Mutating a minibinder against precorrin-2 dehydrogenase

The binder covers a mostly helical surface of precorrin-2 dehydrogenase from Marinilabiliaceae, where exposed hydrophobic side chains lie among lysines, arginines and aspartates. The structures and outcomes here are all predictions, with no experimental affinity measurements behind them.

Target sequence: MFLPLSISVSGQQILIVGGGKVALNKVRRLKRFVNNFKVIAPEIAEELKNMEGVVCIERKYSHKDLSDHLLVYAATNNHKLNHQIQADAKRYRCLVNVVDDPGYSDFVSPAIYQMGEMTVAVGSNGKNVDASILLRDKIKAFLQHN

Starting minibinder: MSEEEKAELAAKFKAWAKRKGVSEEIAESFINSLLNGDEDVDDAPYARFLRMAREEGNEEIVDLLEKNAGQ

Predicted complex (target, then binder):
């Protein structure tokens, strides 16, 4: 069960573990909310290295990397590592989203439609990402025609 | 990218997604958002589809997804 919340990201640095296309896509999608990221991975895509607001650290993840971040995205293509990051977070005061794995996530991203200062967020308690997206699309279509 | 090129890529993606058991509505929503750079799209489908295409060895779909990562 996921409790719907709004979390302030002002003055926050988002930690992304992973440097490939999944990590790149995640950072680009979050940019409308925050412009302060740290990306840690042995190899990091050039697009991330060239991106404003992104600090890149090219090395392997260490659990101590979690200590200064409230929100962490595990976005590697190694699912054992992603699960380990979530387990490591138990020792720290951070919440981990394992991309595309709500069963191992402390929080999940809703389907979002943003309308000026207003945000519509649709969630399915991590159980049906596709249904959330389709409902968000219906709400968006309704609001754009009215 | 031209609207004709977008339509062709969208058709290829939707045909692939249908073969993988993805609903037509989700495939349509995803590919339109990806190709048009829509800011309202969540990234969970991106990671899922990229994983599925890589596991299948479908280089055409992998290339489509990688070239449009969060544009």
């Amino acid at each position: 069960m996921f409790l719907p919340l709004s979390i302030s990201v002002s003055g926050q640095q988002i930690l992304i573990v992973g440097g490939g296309k999944v990590a790149l896509n995640k950072v680009r999608r979050l940019k409308r909310f925050v412009n302060n990221f740290k990306v840690i991975a042995p190899e990091i895509a050039e697009e991330l290295k060239n991106m404003e607001g992104v600090v890149c650290i090219e090395r392997k993840y260490s659990h101590k990397d979690l200590s200064d971040h409230l929100l962490v995205y595990a976005a590697t293509n190694n699912h054992k590592l992603n699960h380990q990051i979530q387990a490591d977070a138990k020792r720290y005061r951070c919440l981990v989203n394992v991309v595309d794995d709500p069963g191992y996530s402390d929080f999940v991203s809703p389907a979002i439609y943003q309308m000026g200062e207003m945000t519509v967020a649709v969630g399915s308690n991590g159980k049906n990402v596709d249904a959330s997206i389709l409902l968000r699309d219906k709400i968006k279509a309704f609001l754009q025609h009215n | 990218m031209s609207e004709e090129e977008k339509a062709e890529l969208a058709a290829k993606f939707k045909a692939w997604a249908k073969r993988k058991g993805v609903s037509e509505e989700i495939a349509e929503s995803f590919i339109n958002s990806l190709l048009n750079g829509d800011e309202d799209v969540d990234d969970a489908p991106y990671a899922r589809f990229l994983r599925m295409a890589r596991e299948e060895g479908n280089e055409e779909i992998v290339d489509l997804l990688e070239k449009n990562a969060g544009q």

Each variant is made from the running best, initially this starting design, and compared with it. Mutations are always in the binder.

E39->R/P45->N/L50->Q scores below the running best. Originally, the loop backbone at E39 hydrogen-bonds to target R32, while in helix 3 P45 rests on target I133 and L50 grazes the surface. The variant has no reliable placement, so any cost from losing the proline is only an inference.

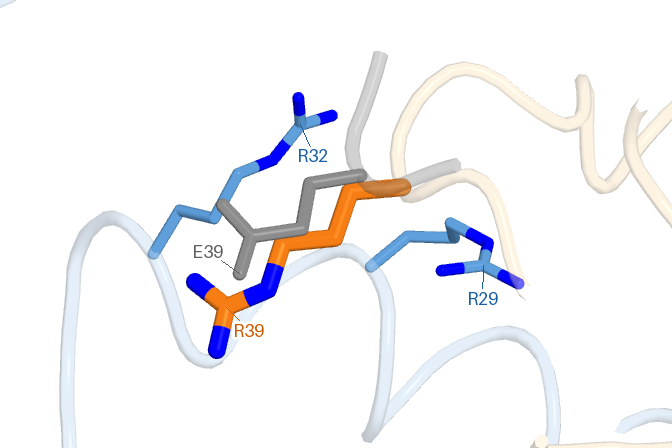
E39->R near target R29 and R32, with the old side chain gray, the new one orange and target residues blue. Each close-up shows one of several predicted models, with close polar atoms joined by dashes; the description keeps to bonds found in a majority of the models.

E25->L/A44->L/R48->M scores far below the starting design. E25 in helix 2 lies against target L134, A44 skims target D100 and V129, and R48 forms a salt bridge with target D130. Methionine cannot make that bridge, which may help explain why no dependable complex emerges.

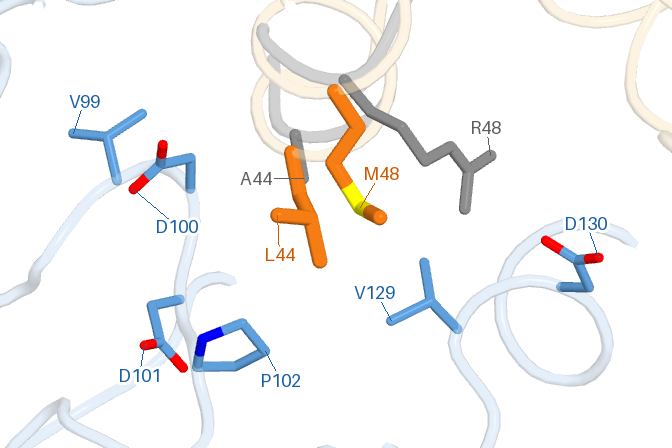
A44->L/R48->M beside target D100, V129 and D130.

The variant D40->W/R51->K/Q71->T scores below the running best. Loop residue D40 pairs with target R32 and K140, whereas tryptophan lies against target R32, F33 and I112. Position 51 exchanges its bridge to target D100 for a hydrogen bond to target H79, and T71 makes no lasting contact. The added bulk apparently fails to repay the lost charge pairs.

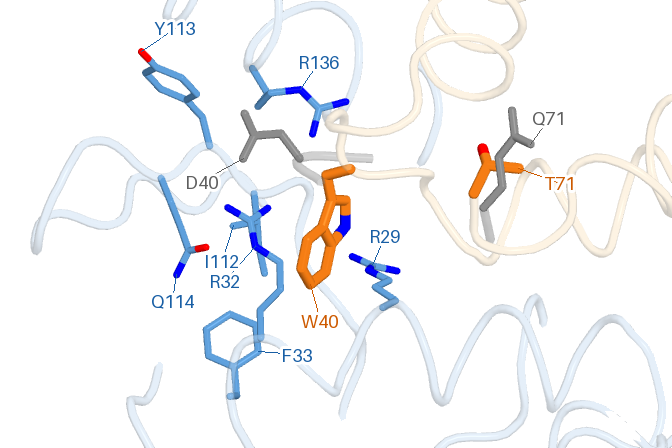
D40->W/Q71->T with target R32, F33 and I112.

E39->L/A47->K/R48->K scores far below the running best, and its placement is uncertain. Lysine might fit poorly where A47 meets target V22, or fail to reproduce arginine's geometry against target D130.

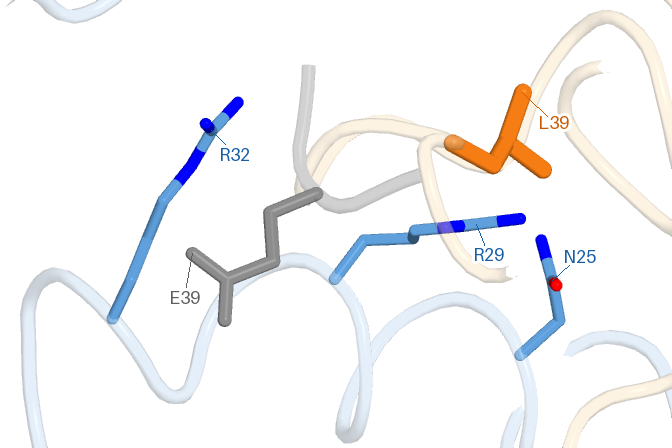
E39->L, laid onto the earlier pose, near target N25, R29 and R32.

With D40->E/V41->E/A44->S, the design scores below the start. The binder shifts: E40 pairs with target R136, position 41 leaves target R29 to hydrogen-bond with target S124, G126 and S132, and S44 hardly engages. Binder I26 loses contact with target I133 and L134, suggesting that the polar gains cost useful hydrophobic packing.

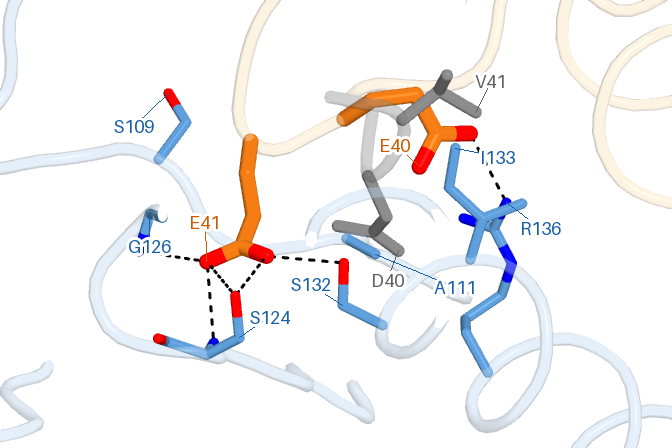
D40->E/V41->E near target S124, S132 and R136, with the old binder laid onto the new pose.

E24->P/I26->L/N68->Y scores about level with the running best and is not kept. Leucine in helix 2 covers target D130, I133 and L134 as its isomer does, while positions 24 and 68 stay off the interface.

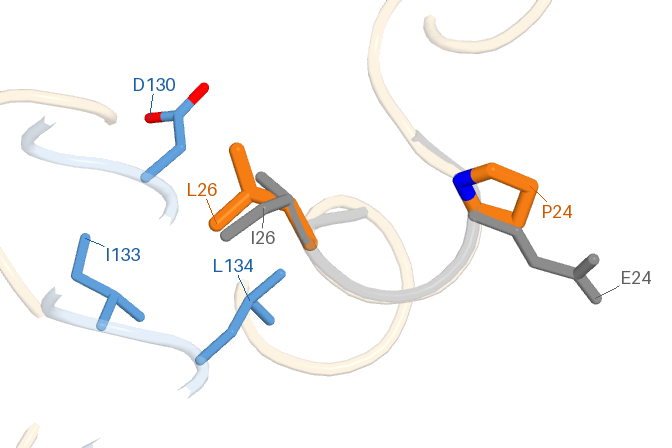
E24->P/I26->L with target D130, I133 and L134.

I26->M/D38->E/A47->F scores below the running best. Methionine keeps the same neighbors, and position 47 moves from target V22 to target N25 and V99. E38 disengages, and both it and binder D40 lose their bridges to target K140, so a loosened loop is a plausible cause.

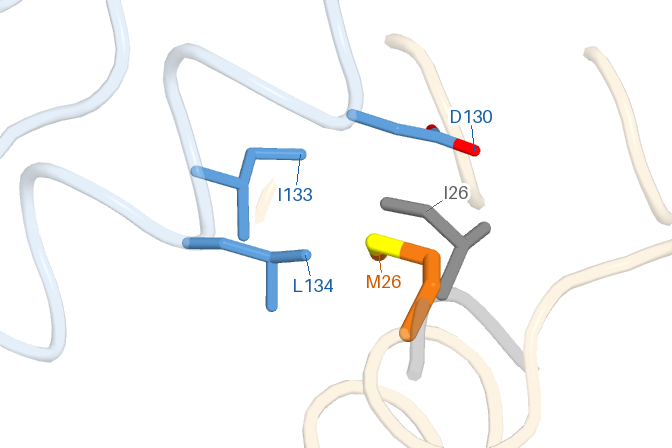
I26->M against target D130, I133 and L134.

I26->M/D42->V/A69->Y likewise scores below the running best. M26 again retains its partners, and loop residue V42 meets target A111 and I133. In helix 4, Y69 trades a backbone hydrogen bond to target R28 for contact with target K21 and N25. These mixed changes offer no clear explanation.

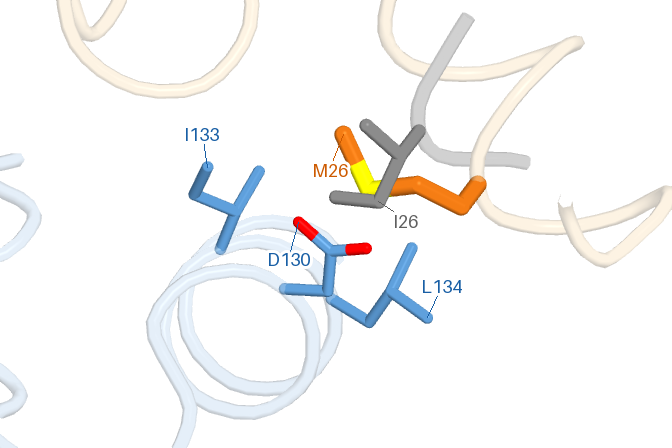
I26->M beside target D130, I133 and L134.

I26->F/E28->D/S33->K scores far above the start and becomes the running best. In a shifted pose, F26 lies over target D130, I133 and L134, while D28 stays out of contact. Previously unengaged, position 33 now bridges to target D137, despite the like charge of target R136 nearby. Binder E25, E39 and D42 gain bridges to target K138, K140 and R29, respectively, although binder S29 and D38 lose polar contacts. Broader hydrophobic cover and new charge pairing may both contribute.

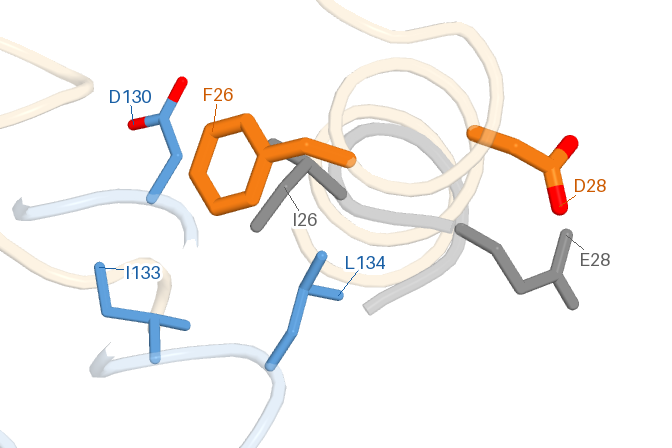
I26->F/E28->D with target D130, I133 and L134.

V41->L/A44->E/P45->L scores far below this new running best. L41 remains peripheral, L45 still meets target I133, and E44 gains a bridge to target K26. Binder D40 regains bridges, but those just acquired by binder E25, E39 and D42 vanish, which may outweigh the gains.

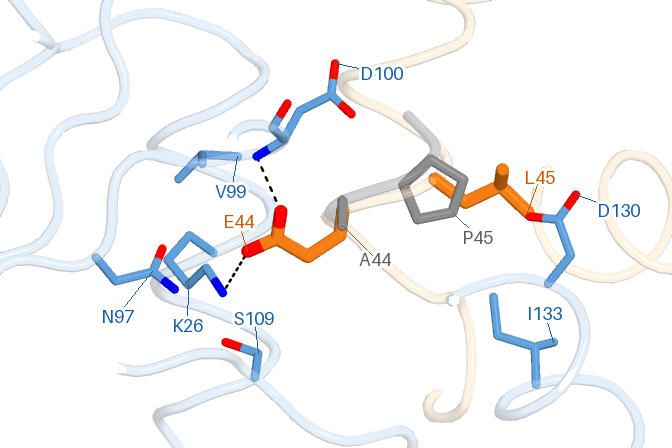
A44->E/P45->L near target K26, V99, D100 and I133.

V41->L/D42->N/A69->G scores about the same as the running best, which stands. N42 stays against target I133 and replaces bridges to target R29 and R136 with a hydrogen bond to the latter. L41 and G69 only brush the target. A new bridge from binder D40 to target K140 may offset the losses.

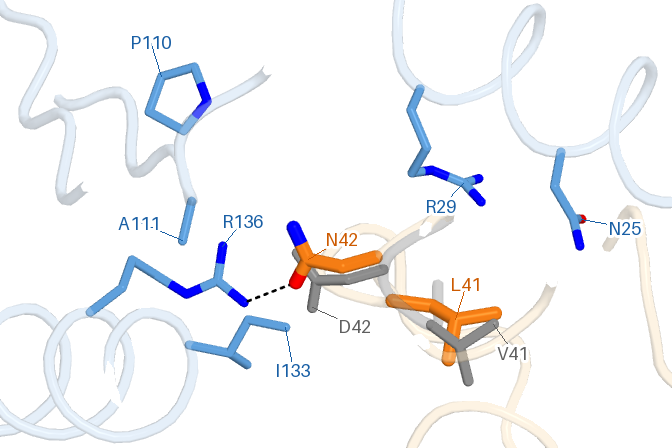
V41->L/D42->N near target R29, I133 and R136.

E39->F/P45->K/A47->I scores far below the running best and cannot be placed reliably. It removes the acid paired with target K140, puts a charge where proline meets target I133, and adds a branched side chain beside target V22. Any of these could hurt.

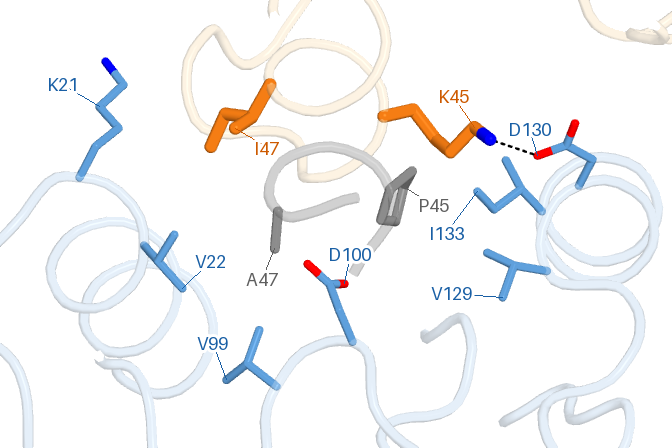
P45->K/A47->I near target V22, D100 and I133.

A44->Q/A47->R/R54->Q scores above the running best and is carried forward. Q44 settles against target V129, which alanine only grazes. R47 preserves contact with target V22 and adds a bridge to target D100, a role suited to arginine's nonpolar stem and charged tip. Q54 has no stable partner. These helix 3 gains seem to outweigh lost bridges from binder D42 to target R29 and binder D43 to target K26.

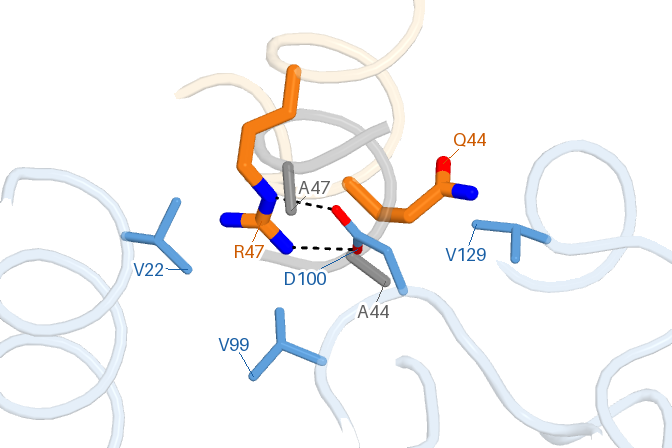
A44->Q/A47->R with target V22, V99, D100 and V129.

E25->D/D40->E/D43->F scores below the updated running best. The shorter D25 loses its bridge to target K138 and scarcely reaches target L134. F43 gives up a bridge to target R29 to lie against target N25, and E40 has no lasting partner. Lost charge pairing is a likely cause.

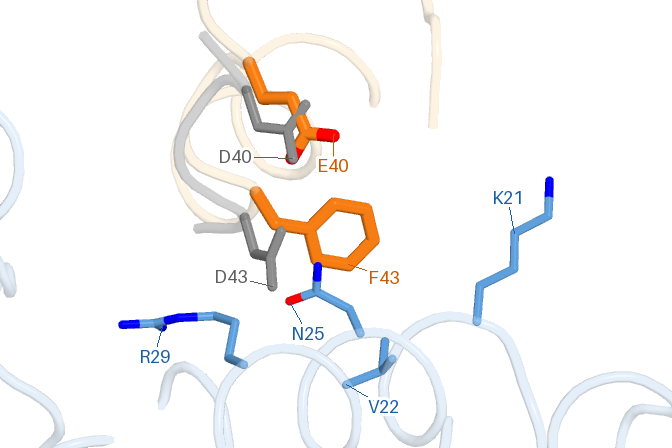
D40->E/D43->F near target N25 and R29.

D42->V/D43->K/R48->M scores far below the running best. The original side chains bridge to target R136, R29 and D130, respectively. Neutralizing or reversing their charges plausibly explains the lack of a trustworthy pose.

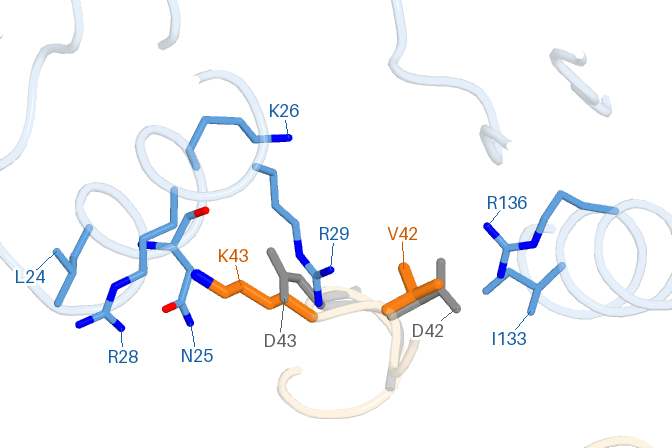
D42->V/D43->K, laid onto the earlier pose, near target R29, I133 and R136.

F26->Y/D40->P/V41->M also scores far below the running best. Y26 keeps the same neighbors, P40 is disengaged, and M41 retains the backbone hydrogen bond to target R29. However, binder D43 loses its bridge to target R29, and binder R47 leaves target V22. The added hydroxyl or a stiffened loop could be responsible.

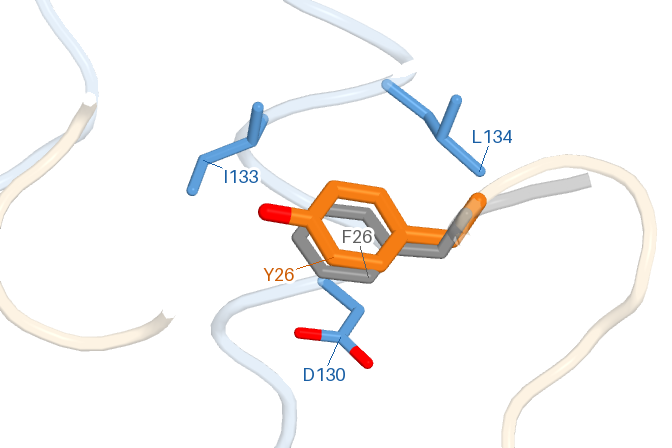
F26->Y against target D130, I133 and L134.

The overall best combines I26->F/E28->D/S33->K with A44->Q/A47->R/R54->Q. It scores far above the start and has a confidently predicted interface.

Final sequence: MSEEEKAELAAKFKAWAKRKGVSEEFADSFINKLLNGDEDVDDQPYRRFLRMAQEEGNEEIVDLLEKNAGQ

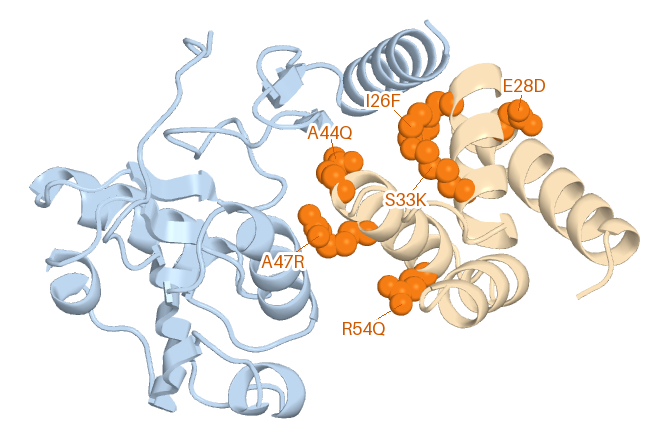
The final complex, with the target pale blue, the binder pale orange and side chains that differ from the start as orange spheres.

The predictions favor hydrophobic cover over target I133 and L134, supplied by binder F26 and P45, surrounded by complementary charges. Binder acids E25, E39, D42 and D43 face target K138, K140, R136 and R29, respectively, while binder K33, R47 and R48 pair with target D137, D100 and D130. Binder Q44 and R47 also lie against target V129 and V22.

Because the mutations come in groups, individual effects remain inferences. Still, the predictions argue against replacing binder P45 or R48, shortening E25 or removing the acid at 43, while leucine at 26 and asparagine at 42 appear tolerated where tried. They also tend to disfavor local gains that cost several existing packing contacts or salt bridges elsewhere on the interface.